Substitutions in a minibinder against a bacterial DUF3658 domain-containing protein

The target was a DUF3658 domain-containing protein from bacteria, possibly a single domain of it.

Target sequence: MERNTAEDIFAACERALANLMEAEIAIAQISDPVERAELMKALLSSLAEITAGVRASALRQYPDIHPPEPHGAPDTTIVEEDVAIVSQLTTIDITAIDKALLAECASSWQKVARVVGDALHSSSPNLKKVPVGYYAQRIIALVELGKLESQGNLHYIRSSEVRLPNDSKSAA

Starting binder sequence: MKRLRKSKFSKISGEELLRLLRKLGFKLKPDDSADEFVELHSPRPYPSILELGDVYVFVYRVGDKYDVYVYIWED

Predicted starting complex, target first:
């Protein structure tokens, strides 16, 4: 297909997926659990066909259509409810978060989402309240400091990977 | 050549879902929970969408069970 056609298909699929999210919210309000489950199952099928069938057909021909900032907020976003938690972090807290992230990294490439999730689970109770978005911001900071190597867009933790630099393993 | 393979798994357990994801190439730890893994790897809450290359996994939770669609583009 032509590139502009693929772009039109992609944009239309993104609008359709957003509208299906509104339908999902309405379906969740159905009181009959059998009817609710049946409609949610139909919704799941529709999401699969639009995403993996139609949208993916365009993206497989023109992989660069997918913008660096795809639809929705970056994973590094701090929502308003969490701003107070993040603003109260001390240098000791931040150092502890960085240590937790580095402890989950290896010399092989790992998905940032995996590293962040594991670091959250291993963190002290007060640091488990810190949002995923802040842990993702710290990954960016560690890469900027040269403590991690990265590939992909670090603002999207499911689409990026990190690893320890090779020389950190050879330090004896 | 460019084929879309579709598979459906109804009412599978969290353990079965994690086993399926591992088979499809997702990196998991032995103590992962299905809900936490899906939440961290999907841009949206349930119904969830997980992508790895040409593999697309769609997950909906009903109670403690999962309905799962797996779509794979094959060359």
């Amino acid at each position: 297909m032509e590139r502009n056609t693929a772009e039109d298909i992609f944009a239309a699929c993104e609008r359709a997926l957003a509208n299906l999210m509104e339908a999902e919210i309405a379906i969740a309000q159905i009181s009959d659990p059998v009817e609710r489950a049946e409609l949610m199952k139909a919704l799941l099928s529709s999401l699969a066909e639009i995403t993996a069938g139609v949208r993916a057909s365009a993206l497989r021909q023109y992989p660069d259509i997918h913008p660096p900032e795809p639809h929705g907020a970056p994973d590094t976003t701090i929502v308003e409810e969490d701003v107070a938690i993040v603003s109260q972090l001390t240098t000791i807290d931040i150092t502890a978060i960085d240590k937790a992230l580095l402890a989950e990294c290896a010399s092989s490439w790992q998905k940032v989402a995996r590293v962040v999730g594991d670091a959250l689970h291993s963190s002290s109770p007060n640091l488990k309240k810190v949002p995923v978005g802040y842990y993702a911001q710290r990954i960016i900071a560690l890469v900027e400091l040269g403590k991690l190597e990265s590939q992909g867009n670090l603002h999207y933790i499911r689409s990026s990977e990190v690893r320890l630099p090779n020389d950190s393993k050879s330090a004896a | 050549m460019k084929r879309l393979r579709k598979s459906k798994f109804s009412k599978i357990s969290g353990e079965e879902l994690l086993r399926l994801l591992r088979k499809l190439g997702f990196k998991l730890k032995p103590d992962d929970s299905a809900d936490e893994f899906v939440e961290l790897h999907s841009p949206r809450p349930y119904p969830s969408i997980l992508e790895l290359g040409d593999v697309y996994v769609f997950v909906y939770r009903v109670g403690d069970k999962y309905d799962v669609y797996v779509y794979i583009w094959e060359d």

All structures and changes in binding described here were computed predictions, not measurements.

1. Once the binder was changed from L to I at position 4 and Y to E at position 56, the predicted interaction was severely undermined. Y56 had rested against target A52 and A56, while L4 only grazed the target. The design could not be placed reliably, but a charged glutamate probably suited those nonpolar alanines poorly. The starting binder remained the parent sequence.

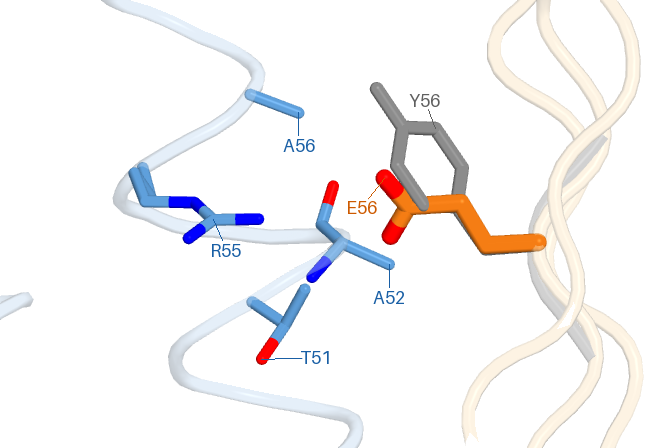
Y (gray) to E (orange) at position 56, overlaid on the parent's pose, with target T51, A52, R55 and A56 in blue. The close-ups each come from a single predicted structure, whose polar contacts are dashed; some don't hold up in repeat predictions, and the text doesn't count them.

2. Our model estimated that L to E at position 28 and Y to L at position 71 greatly diminished binding, and both were dropped. L28 had only brushed target R114, whereas Y71 had covered target A48, E49 and A52 and hydrogen-bonded to E49. No dependable binding arrangement emerged, though leucine's inability to form that bond may have contributed.

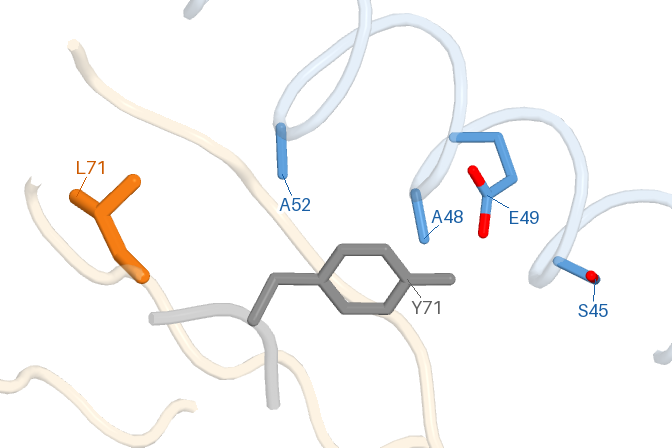
Y to L at position 71, overlaid on the parent's pose, with target S45, A48, E49 and A52.

3. E to F at position 36, L to S at position 40 and Y to Q at position 69 were evaluated together, and the binding prediction was favorable. Q69 kept tyrosine's contact with target L44 and S45, and its amide added a hydrogen bond to S45. Positions 36 and 40 gave up contacts with target H121, G117 and R158 for glancing ones elsewhere. The new bond may have helped, but was not tested alone. This design became the parent sequence.

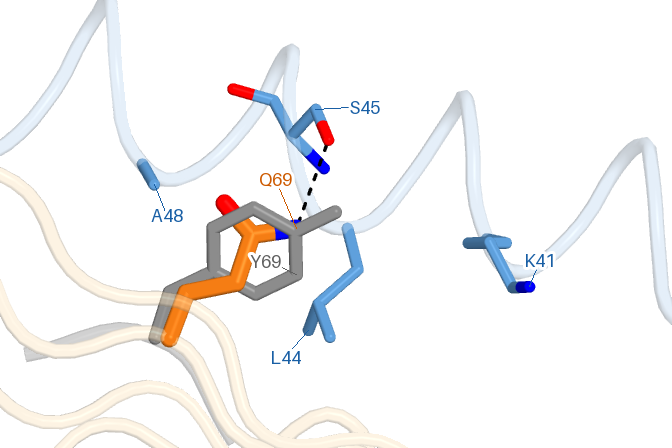
Y to Q at position 69, with target K41, L44, S45 and A48.

4. Once S to D at position 10 and F to L at position 36 were introduced, the modelled interaction was strengthened. Serine had scarcely reached target K41, whereas the negative aspartate formed a salt bridge with it, a plausible source of the gain. Position 36 lost only a faint contact with target R114. Both substitutions were carried forward.

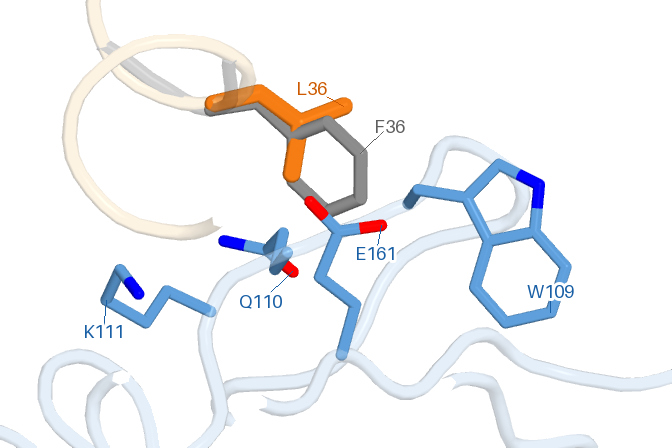
F to L at position 36, with the parent overlaid on the new pose near target W109, Q110, K111 and E161.

5. Our model estimated that F to W at position 58 and D to Q at position 67 sharply diminished binding, so neither was kept. F58 had nestled among target L44, L47, A48, T51 and A52, while D67 was peripheral. The design had no trustworthy placement; tryptophan may have been too bulky for this largely hydrophobic stretch of helix.

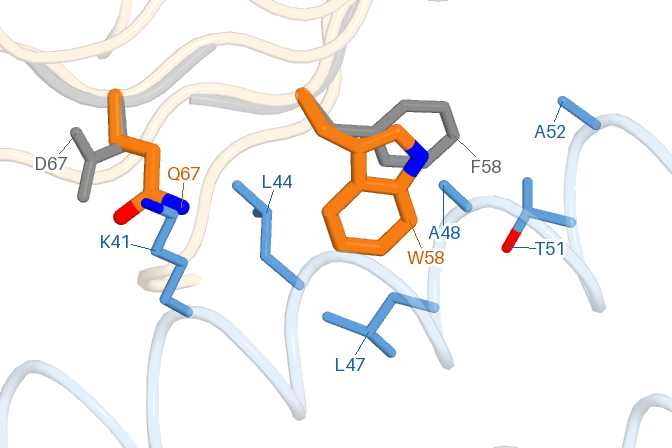
F to W at position 58 and D to Q at position 67, overlaid on the parent's pose, with target K41, L44, L47, A48, T51 and A52.

6. S to E at position 40 and Y to W at position 60 were assessed, and the predicted effect on binding was unfavorable. Position 40 lost its faint contact with target K111. Y60 had lain against target M40 and L44; W60 kept M40 but traded L44 for E24, and binder F58 lost contact with target L47. The larger ring may have disturbed neighboring packing. The parent sequence was retained.

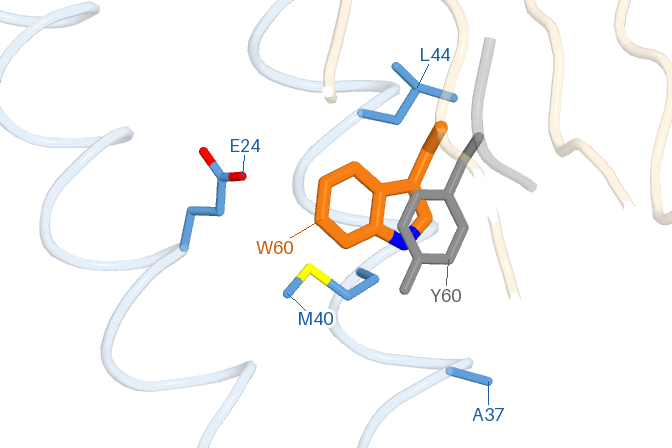
Y to W at position 60, with target E24, A37, M40 and L44.

7. With S to F at position 40 and P to Q at position 47, the computed interaction was badly undermined, and the design was set aside. F40 reached target W109. P47 had touched target E24 and L47, whereas Q47 hydrogen-bonded to E24 and left L47. Losing that nonpolar contact may have mattered, but the contacts did not explain so large a drop.

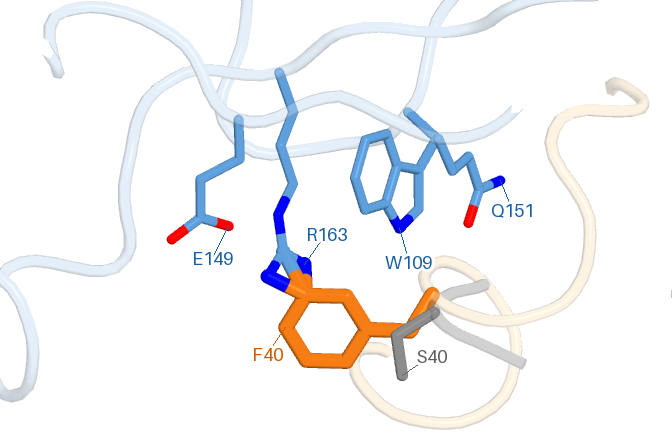
S to F at position 40, with the parent overlaid on the new pose near target W109, E149, Q151 and R163.

8. Our model estimated that R to I at position 44 and I to N at position 49 diminished binding. R44 had formed a salt bridge with target E24, and I49 had skimmed target T51. Neither replacement held a lasting contact, and binder F58 lost target L47. The missing charge pair was a likely cost. Both substitutions were discarded.

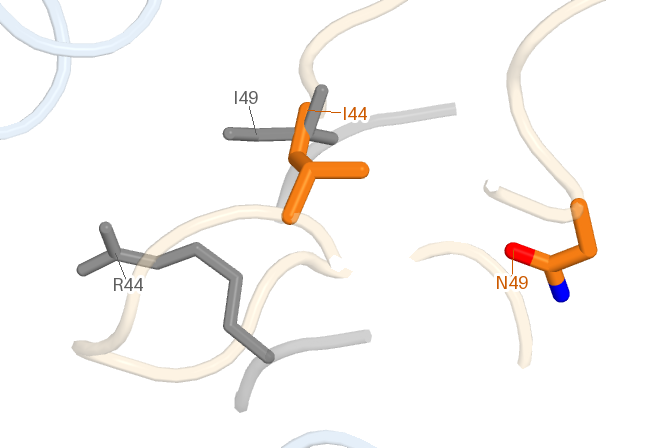
R to I at position 44 and I to N at position 49, with the parent overlaid on the new pose and no target residue close enough to show.

9. F to Y at position 58 and Y to W at position 60 were evaluated, and the binding prediction was strongly unfavorable. Y58 hydrogen-bonded to target T51 and the A52 backbone but left L47, while W60 still met target M40 and L44. The binder shifted, and its E51 lost a salt bridge to target R55. Accommodating a hydroxyl in a nonpolar site may have forced the move. The parent sequence stood.

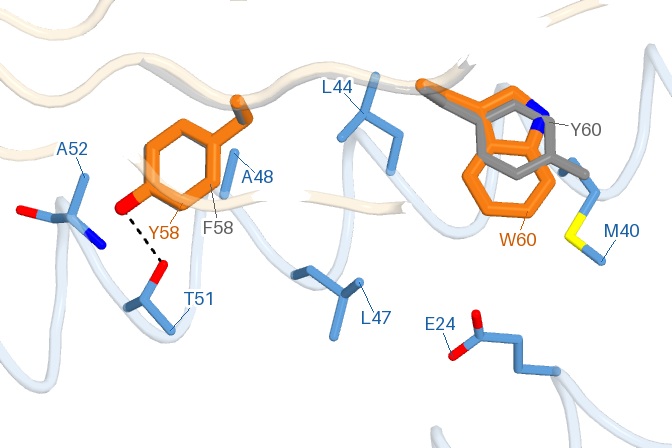
F to Y at position 58 and Y to W at position 60, with the parent overlaid on the new pose near target M40, L44, L47, T51 and A52.

10. Once P to I at position 47 and Y to R at position 71 were made, the predicted interaction was strengthened. I47 kept proline's contacts, added target M40, L43 and L44, and made a backbone hydrogen bond to target E24, apparently filling a hydrophobic patch. R71 replaced the hydrogen bond to target E49 with a salt bridge. As the binder shifted, its R44 gained target M21, L47 and the L17 backbone, while its Y60 and W73 lost target L44 and G53, respectively. This design became the parent sequence.

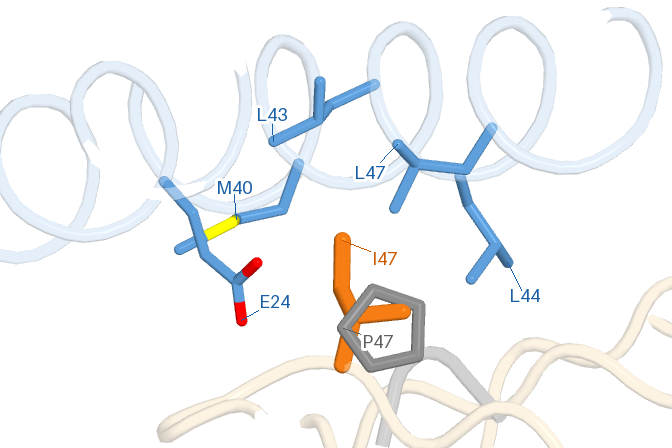
P to I at position 47, with target E24, M40, L43, L44 and L47.

11. Our model estimated that Y to N at position 46, F to I at position 58 and Q to R at position 69 diminished binding. Y46 had spanned target E24, I25, A28 and M40, but the smaller asparagine only grazed E24. I58 lost target T51 and A52, while R69 still hydrogen-bonded to target S45. The binder moved, breaking its R44 salt bridge to target E24. Losing the broad aromatic surfaces probably hurt, and none of the substitutions was kept.

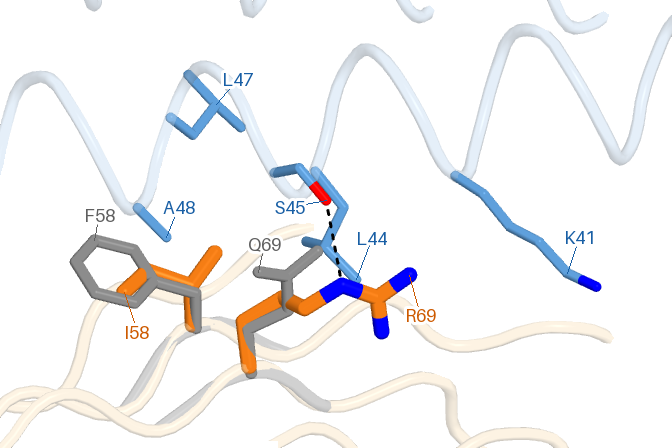
F to I at position 58 and Q to R at position 69, with the parent overlaid on the new pose near target K41, L44, S45, L47 and A48.

12. R to I at position 44 and R to D at position 71 were assessed, and the computed effect on binding was unfavorable. I44 lost arginine's hold on target L17, M21, E24 and L47. D71 kept only target A52, giving up A48 and the E49 salt bridge. Each substitution removed a positive partner for a target glutamate, which may explain the result. The parent sequence was unchanged.

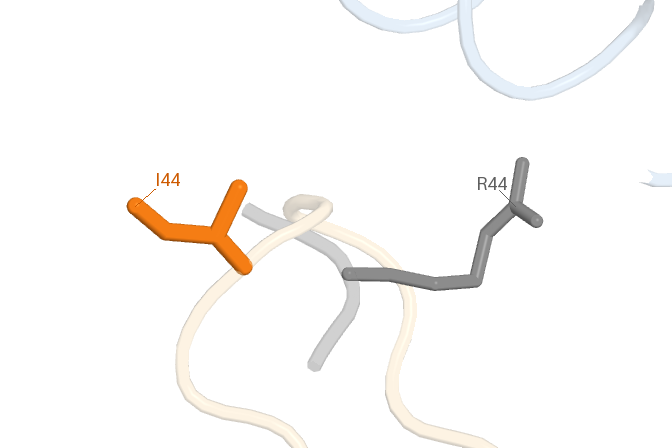
R to I at position 44, with the parent overlaid on the new pose and no target residue near enough to draw.

13. With Y to V at position 56 and V to L at position 59, the modelled interaction was greatly undermined. Y56 had lain across target T51, A52 and A56, which valine seemed too short to reach. Position 59 stayed marginal, and binder D75 lost a salt bridge to target R60. Neither substitution was carried forward.

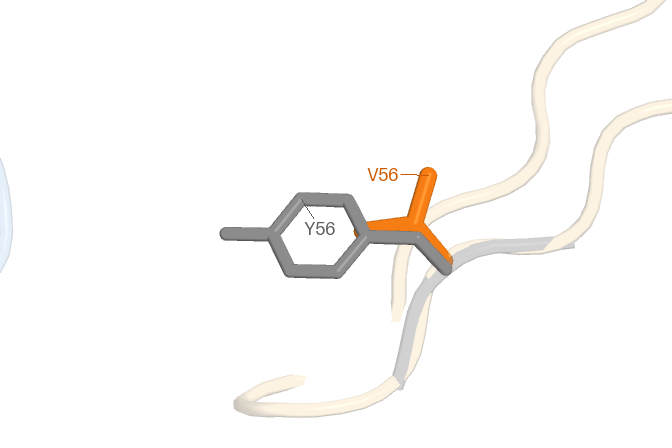
Y to V at position 56, with the parent overlaid on the new pose and no target residue close enough to appear.

14. Our model estimated that H to Y at position 41 and R to Y at position 71 boosted binding, and both were kept. The restored Y71 exchanged the salt bridge with target E49 for a hydrogen bond and packing against it, suggesting that a flat ring fitted better. Y41 gained a light contact with target K111, and binder K2 met target R60, so the credit could not be assigned to one substitution.

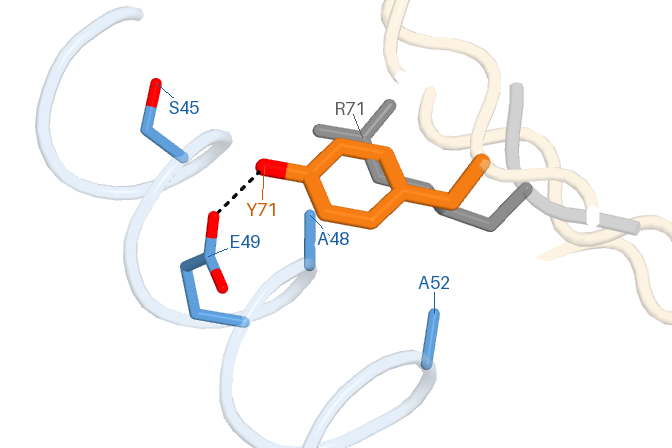
R to Y at position 71, with target S45, A48, E49 and A52.

15. D to W at position 10 and D to E at position 54 were evaluated, and the binding prediction was unfavorable. W10 leaned on target K41 but could not pair with its charge as aspartate had. E54 preserved the salt bridge to target R60, making position 10 the likelier cause. The parent sequence was retained.

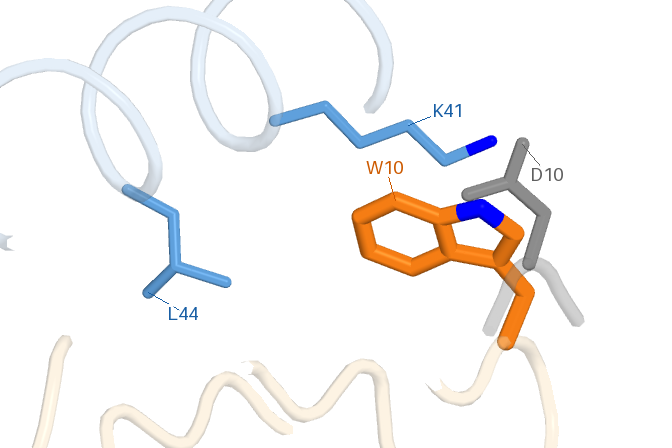
D to W at position 10, with target K41 and L44.

Design 14 was the best overall, with a confidently modelled interface and far better predicted binding than the start. It carried D10, L36, S40, Y41, I47 and Q69.

Final binder sequence: MKRLRKSKFDKISGEELLRLLRKLGFKLKPDDSADLFVESYSPRPYISILELGDVYVFVYRVGDKYDVQVYIWED

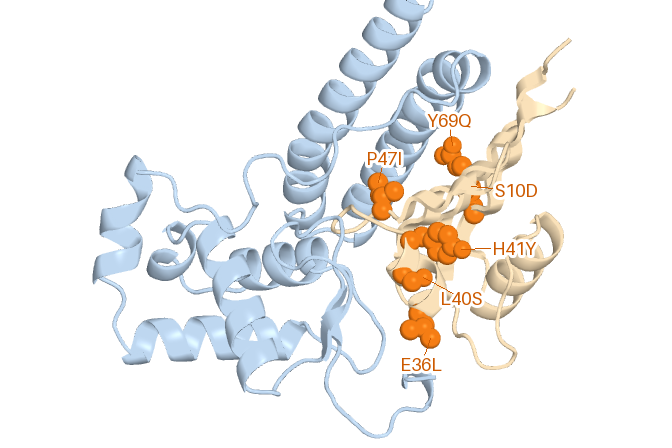
The final complex, with the target in pale blue, the binder in pale orange and side chains that differ from the start as orange spheres.

The predictions favored close nonpolar coverage of the target's helical surface from M40 to A56. On the binder, this meant phenylalanine at 58, tyrosine at 56 and 60, and a loop with aromatic Y46 and branched, hydrophobic I47, alongside the never-varied W73. Around this core they favored complementary polar groups: binder D10 with target K41, binder R44 with target E24, binder Q69 with target S45, and binder Y71 with target E49, where arginine also served.

Because substitutions always came in groups, these preferences remained inferences. The predictions argued against resizing F58 or giving it a hydroxyl, removing the rings at binder positions 46 and 56, enlarging 60, making 47 polar, placing leucine or aspartate at 71, and removing the charges at 10 and 44.